Binder design review: bacterial 6-carboxy-5,6,7,8-tetrahydropterin synthase

This site on 6-carboxy-5,6,7,8-tetrahydropterin synthase mixes histidines, aspartates and an arginine with small residues, a methionine and a tyrosine. A binder must cover the nonpolar parts without stranding the polar groups between them. All structures and outcomes here are computed, with effects judged by comparing modelled interfaces, and none is measured.

Target sequence: MKTRIIRKFSFDAAHQLFTMPEWHKCRRMHGHTYLCEVVCEGEVDPEVGFFLDYGDLKTKIDPIVQQLDHHYLNDIPGLQVPTAEMIAKWIYEKLKPELPSLAILRLWETPNNGVEYAPSASDA

Starting 89-residue minibinder: MSIIERLKKIAEEEGFEVYDSSPKMFSVETDDGTFLVMFNKKKNRVVVIFLPYDNPDEKYRFIYDADDFEFEDLRLELDGDKLKAYPVQ

Here is the predicted structure of the unmutated complex.
Amino acid sequence: MKTRIIRKFSFDAAHQLFTMPEWHKCRRMHGHTYLCEVVCEGEVDPEVGFFLDYGDLKTKIDPIVQQLDHHYLNDIPGLQVPTAEMIAKWIYEKLKPELPSLAILRLWETPNNGVEYAPSASDA
Amino acid sequence: MSIIERLKKIAEEEGFEVYDSSPKMFSVETDDGTFLVMFNKKKNRVVVIFLPYDNPDEKYRFIYDADDFEFEDLRLELDGDKLKAYPVQ
């Protein structure tokens, strides 16, 4: 039986988009409350009933949250252009070695605006 | 009124340009640089990120106890690594 498990976390962070014109509001330093969904996919043995413990998932996510939460994202290596897309990719790439079952990373920059990241087969 | 809403209201009354406001944060442009003020409710702390215009590679991150934070503490000064707020004249 194949299933997906999901854990959500949030963080508040500052960023600037230097790729914008100087008069653009996103060129100024500003912040968002991000909501992130970590989606892991795995095979469930009916005799066991799960493939990944939620506590273990939390333990892998917490160091990522600590790097992002209440920080200026542009100072983080790999996030010099910290769009929602690039932040999602960065989180995915940091988690994947610790979470081989990671399938999808969703990141919401606002309640209505989000991205979904998974590497394509050609990127694997 | 939340601490962020109270701090934002004081900044606006003092004549600062406030933008990108939310229940948890707001930004202020000053003569010296850009401030972002955030409230960490879980830890009861105000986190201020300051990006000076003169030296944008020197970003500052300050953490204050929310019970002791005042808006005039937002401006960064070199002589003490302390943040002070200065109203726009």

Every replacement is in the binder and is made on the baseline, the best design so far.

Design 1. Lys24 to Glu is predicted to be tolerated. Lys24, in a loop, forms a salt bridge with the target's Asp12, which glutamate cannot do. The variant has no reliable pose, so the neutral result is uncertain and unexplained. Lys24 stays.

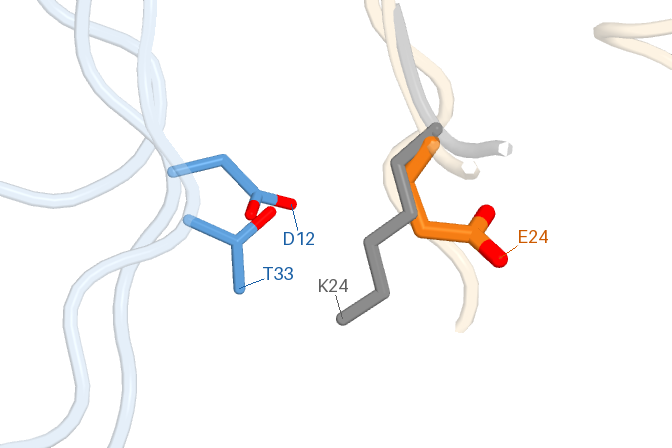
Lys24 to Glu near target Asp12 and Thr33, with the old side chain gray, the new one orange and target residues blue. Here and below, any dashes link polar atoms that lie close in one sampled model; the text counts only contacts that most of the models share.

Design 2. Met25 to Phe, on strand 2, is predicted to strengthen binding. Methionine lies against target Asp12, Gly31 and His32, and the ring keeps the latter two. A flat face plausibly suits the backbone that glycine leaves exposed. Binder Asp20 also gains a hydrogen bond to that backbone, and Glu17 a salt bridge with target Arg28. This becomes the baseline.

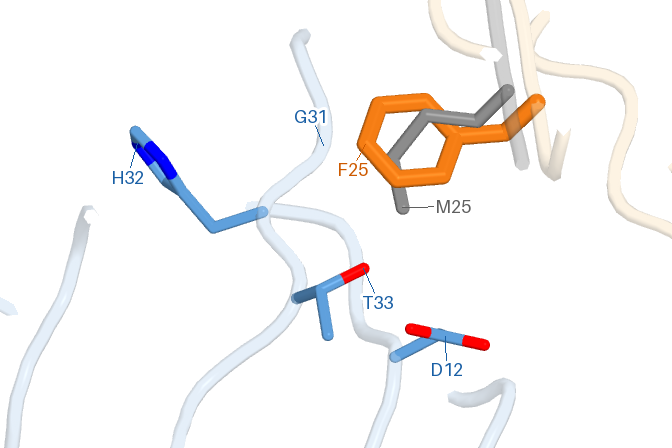
Met25 to Phe with target Asp12, Gly31, His32 and Thr33.

Design 3. Arg61 to His, on strand 5, is predicted to weaken binding. Arginine donates a hydrogen bond to the backbone of target His70 and rests against His71. Histidine only grazes them, probably for lack of reach. Arg61 is retained.

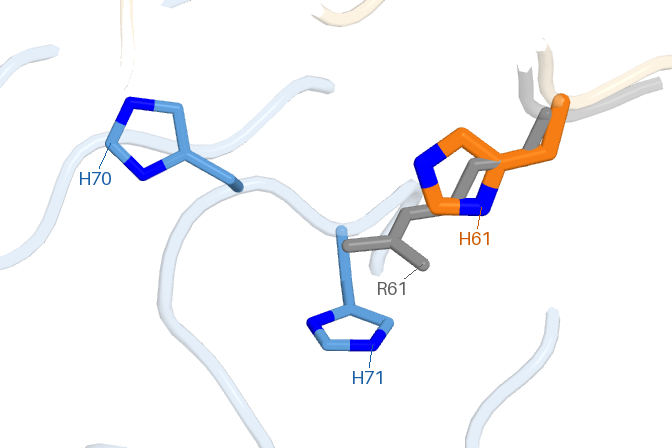
Arg61 to His beside target His70 and His71.

Design 4. Phe35 to Ile leaves predicted binding about the same. Either side chain on strand 3 only brushes the target's Met29, suggesting a peripheral position. The baseline keeps Phe35.

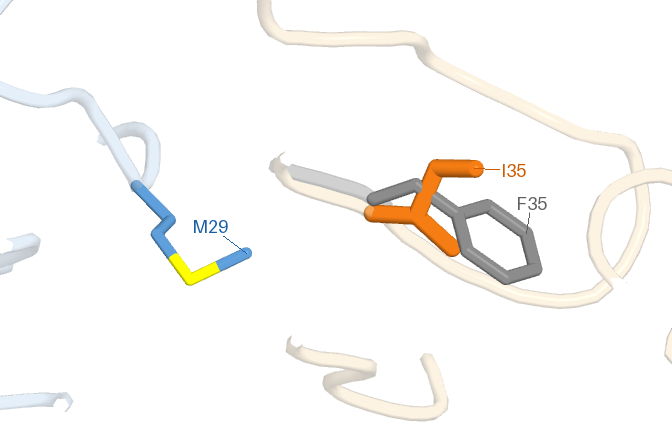
Phe35 to Ile near target Met29.

Design 5. Met38 to Phe and Asn40 to Asp, both on strand 3, are together predicted to be advantageous. Met38 contacts just His70 on the target, whereas phenylalanine also covers Asp12, Ala13 and Ala14. Residue 40 meets His70 in either form. The wider coverage is the likelier cause, though the pair cannot be separated here. Both enter the baseline, despite the loss of binder Lys59's salt bridge with target Asp75.

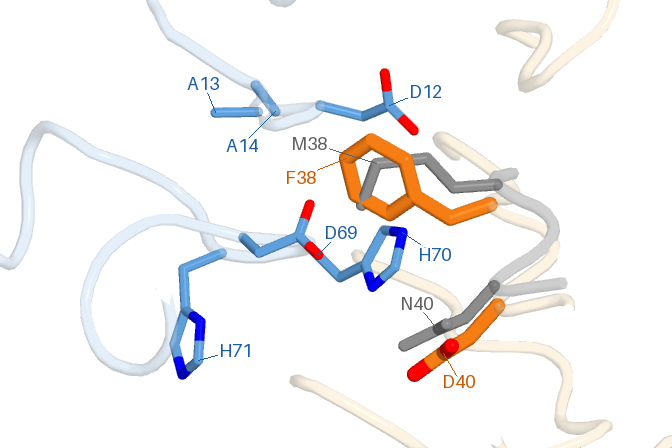
Met38 to Phe and Asn40 to Asp with target Asp12, Ala13, Ala14 and Asp69 to His71.

Design 6. Phe38 to Leu is predicted to weaken binding sharply. Leucine still reaches target Asp12 and His70 but leaves Ala13 and Ala14. Those small residues appear to need a broad ring over them, which neither leucine nor methionine supplies. Phe38 stays.

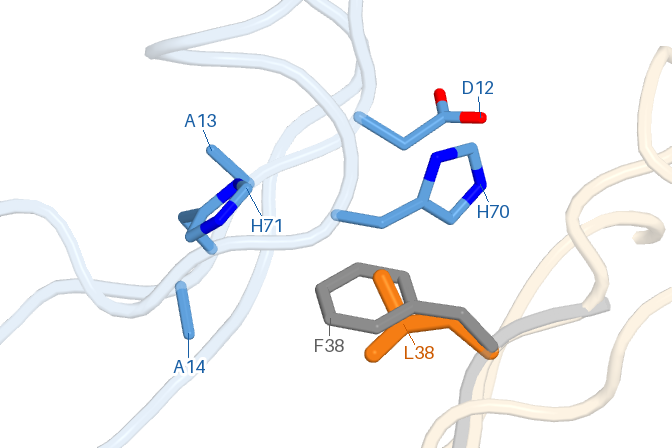
Phe38 to Leu against target Asp12, Ala13, Ala14, His70 and His71.

Design 7. Combining Tyr19 to Trp with Phe25 to Tyr is predicted to be damaging. On strand 1, tryptophan keeps contact with target Arg28 but loses tyrosine's hydrogen bond to the Met29 backbone. Tyr25 gains backbone hydrogen bonds to target Gly31 and His32 while giving up the Asp12 contact that Phe25 makes in this baseline. Either replacement could be responsible, and neither is kept.

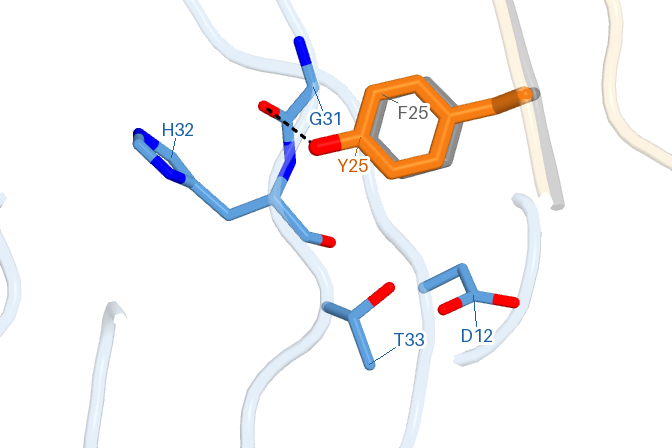
Phe25 to Tyr with target Asp12, Gly31, His32 and Thr33.

Design 8. With Tyr19 to Trp and Phe39 to Tyr, the model predicts weaker binding. Residue 39, on strand 3, hardly meets target His70 in either form, while Trp19 again lacks the hydrogen bond to the target's Met29 backbone. That recurring loss suggests the Tyr19 hydroxyl matters, although tryptophan is never tested alone. The baseline stands.

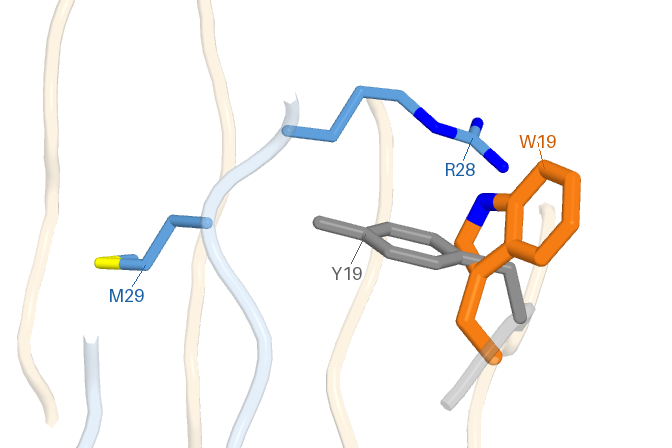
Tyr19 to Trp beside target Arg28 and Met29.

Design 9. Phe25 to Tyr with Asp40 to Phe is predicted to be severely damaging. The original residues lie against the target's Gly31 region and His70, respectively, but the variant cannot be placed confidently. Crowding by the new ring at 40 is only a guess, and both replacements are dropped.

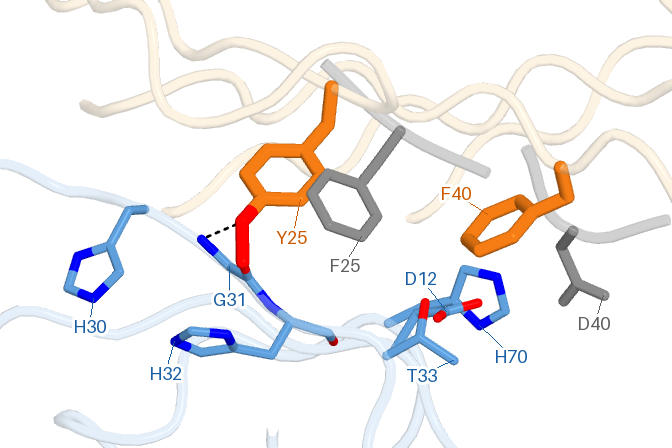
Phe25 to Tyr and Asp40 to Phe with target Asp12, His30 to Thr33, and His70.

Design 10. Phe25 to Gln is predicted to weaken binding. Glutamine hydrogen-bonds to the backbone of target Gly31 but loses Asp12 and His32, and binder Asp20 loses its own bond to Gly31. Binder Asp40 also comes close to the like-charged target Asp69. A polar bond seems a poor trade for the ring's surface, so Phe25 remains.

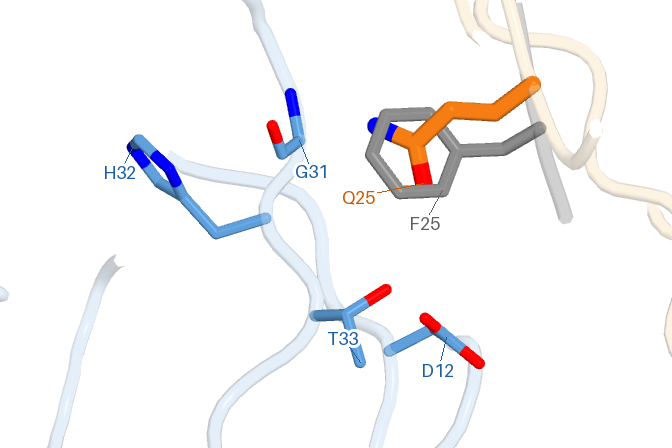
Phe25 to Gln with target Asp12, Gly31, His32 and Thr33.

Design 11. Asp40 to Gly is predicted to be tolerated. Removing the side chain nearly abolishes its contact with target His70, which implies that the contact contributes little and supports Phe38 as the source of the gain in design 5. The baseline keeps Asp40.

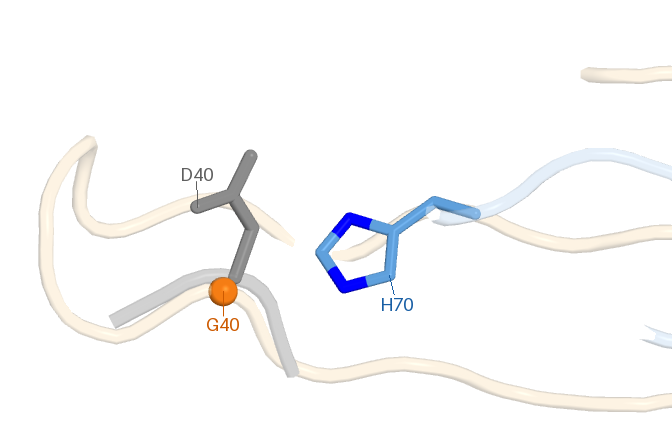
Asp40 to Gly beside target His70.

Design 12. Ile49 to Thr, on strand 4, greatly weakens predicted binding. Isoleucine sits against the target's Met29, and threonine yields no dependable pose. A smaller, more polar side chain may fail to sustain that hydrophobic contact, though no new contacts are available to confirm this. Ile49 stays.

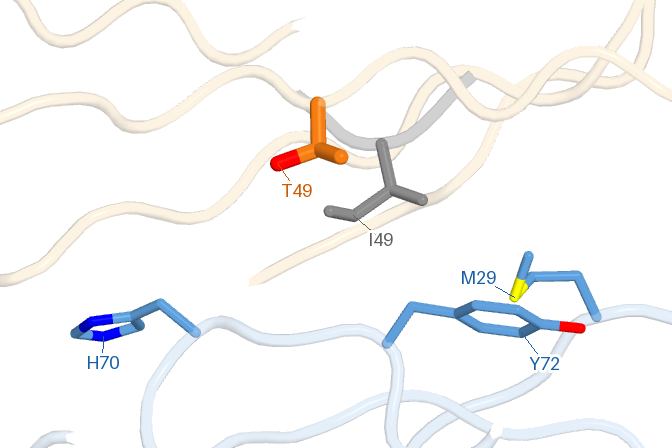
Ile49 to Thr near target Met29, His70 and Tyr72.

Design 13. Phe25 to Val together with Ile49 to Thr is predicted to be highly damaging. The replacements shrink side chains that cover target Gly31, His32 and Met29, and the pose is again uncertain. Since Thr49 alone has a similar effect, little can be learned about valine. Neither is carried forward.

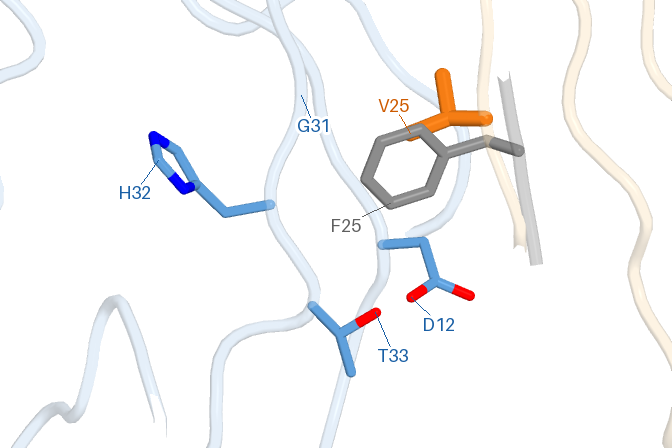
Phe25 to Val with target Asp12, Gly31, His32 and Thr33.

Design 14. Leu36 to Val, on strand 3, makes little difference to predicted binding. Both residues contact target Ala14, Met29 and His30, while binder Tyr19 picks up a Met29 contact as Thr34 loses one. A shorter aliphatic group appears sufficient, but Leu36 remains in the baseline.

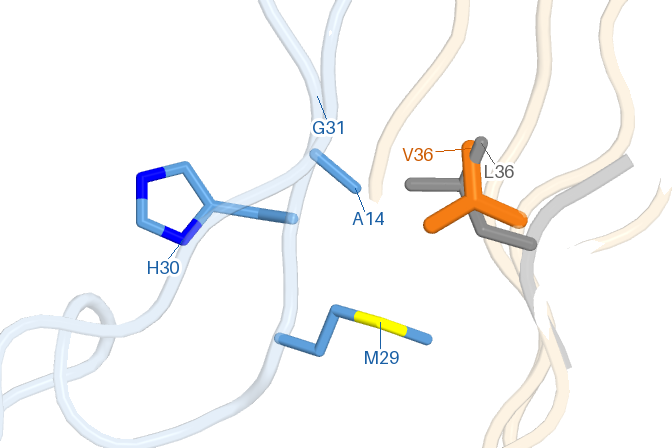
Leu36 to Val with target Ala14, Met29, His30 and Gly31.

Design 15. Arg61 to Lys is predicted to be damaging. Lysine preserves the charge and the hydrogen bond to the target's His70 backbone, yet no longer lies against His71. Arginine's flat guanidinium group may be what suits that ring, and Arg61 is kept.

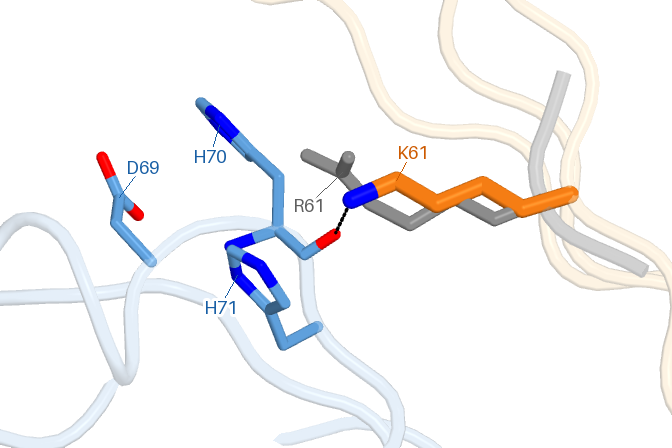
Arg61 to Lys near target Asp69, His70 and His71.

Design 16. For Lys59 to Glu, in a loop, the prediction is much weaker binding. Lysine rests on target Tyr72, but the variant adopts a different pose, with glutamate touching His30 and hydrogen-bonding to the Gly31 backbone. Repulsion from target Asp75 may disfavor the original arrangement. The replacement is discarded.

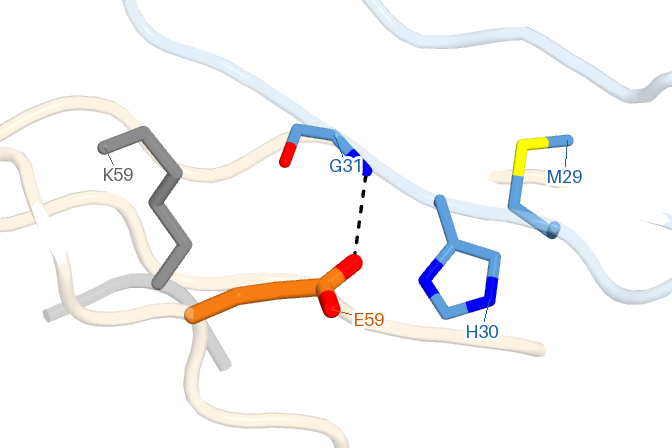
Lys59 to Glu with target Met29, His30 and Gly31, the old binder laid onto the new pose.

Design 17. Arg61 to Gln is predicted to weaken binding. Like lysine, glutamine keeps the hydrogen bond to the target's His70 backbone and loses His71. Every substitute tried here gives up close packing on His71, which likely explains the preference for arginine. The baseline is unchanged.

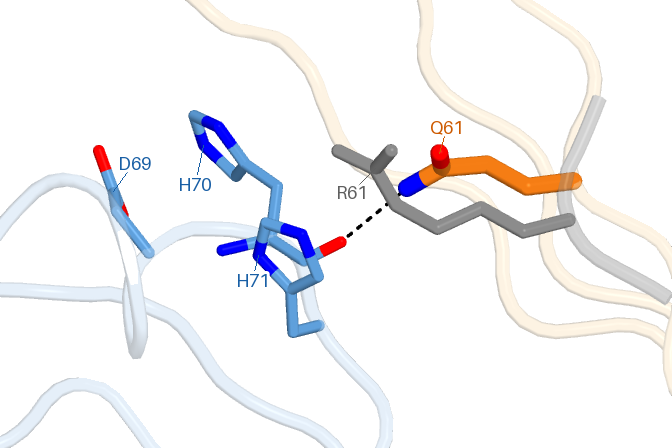
Arg61 to Gln near target Asp69, His70 and His71.

Design 18. Lys59 to Ser with Lys82 to Ser is predicted to strengthen binding. Ser59 keeps the contact with target Tyr72 and adds a hydrogen bond to Asp75, where lysine's salt bridge comes and goes between designs. Residue 82, also in a loop, has no consistent target contact in either form. The short hydroxyl donor at 59 is a plausible explanation but is not isolated. Both join the baseline.

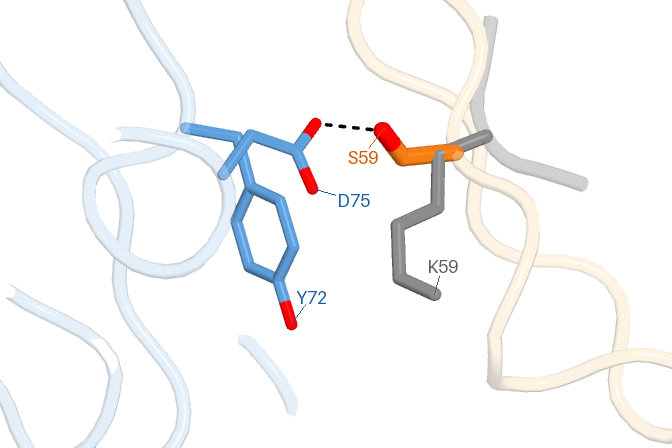
Lys59 to Ser beside target Tyr72 and Asp75.

Design 19. Leu36 to Ile is predicted to be advantageous. Isoleucine keeps target Ala14 and Met29 but releases His30. Binder Thr34 shifts from target Met29 to Arg28, while Ile49 leaves Met29 and Phe25 leaves Asp12. These contacts do not explain the gain, and branching alone cannot, since valine is neutral. Ile36 is carried forward.

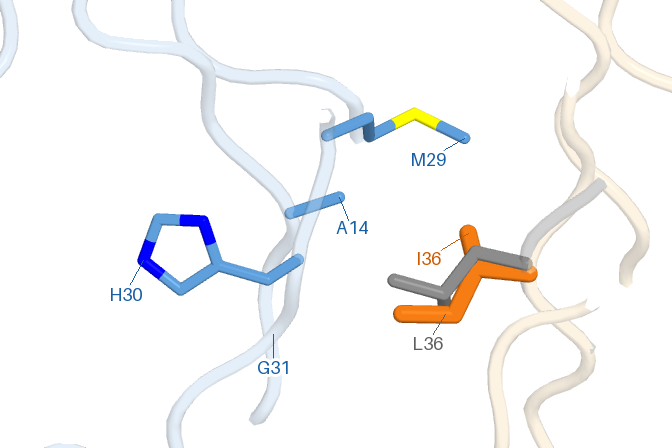
Leu36 to Ile with target Ala14, Met29, His30 and Gly31.

Design 19 is the best overall, with a confidently modelled interface and much stronger predicted binding than the start. It carries Phe25, Ile36, Phe38, Asp40, Ser59 and Ser82.

Final sequence: MSIIERLKKIAEEEGFEVYDSSPKFFSVETDDGTFIVFFDKKKNRVVVIFLPYDNPDESYRFIYDADDFEFEDLRLELDGDSLKAYPVQ

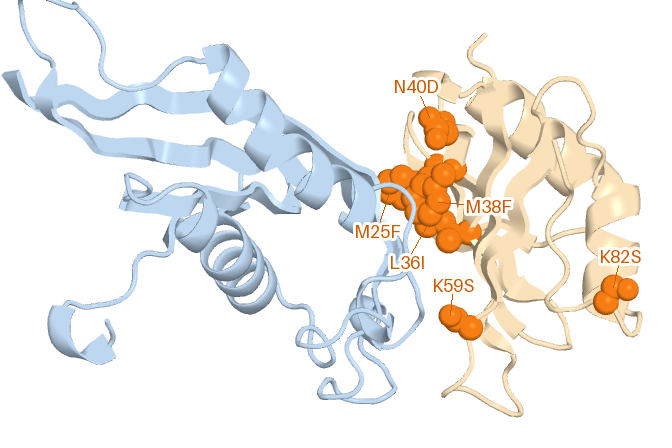
The final complex, with the target pale blue, the binder pale orange and side chains that differ from the start as orange spheres.

The predictions favor phenylalanine at binder position 38, over target Asp12, Ala13, Ala14 and His70, and at 25, over Gly31 and His32. They favor isoleucine at 36, against target Ala14 and Met29, and at 49, which ends up against His71 and Tyr72. Arg61 is preferred for combining a bond to the target's His70 backbone with packing on His71. With less certainty, they support Tyr19 bonding to the target's Met29 backbone and a small neutral donor at 59 facing Asp75. Positions 35 and 40 accept smaller residues.

The models argue against leucine at 38, glutamine at 25, threonine at 49, a negative charge at 59 and shorter substitutes for Arg61. Tryptophan at 19, tyrosine at 25 and phenylalanine at 40 are suspect, though tested only in pairs. Overall, the predictions favor close nonpolar coverage, with hydrogen bonds added where they do not displace it.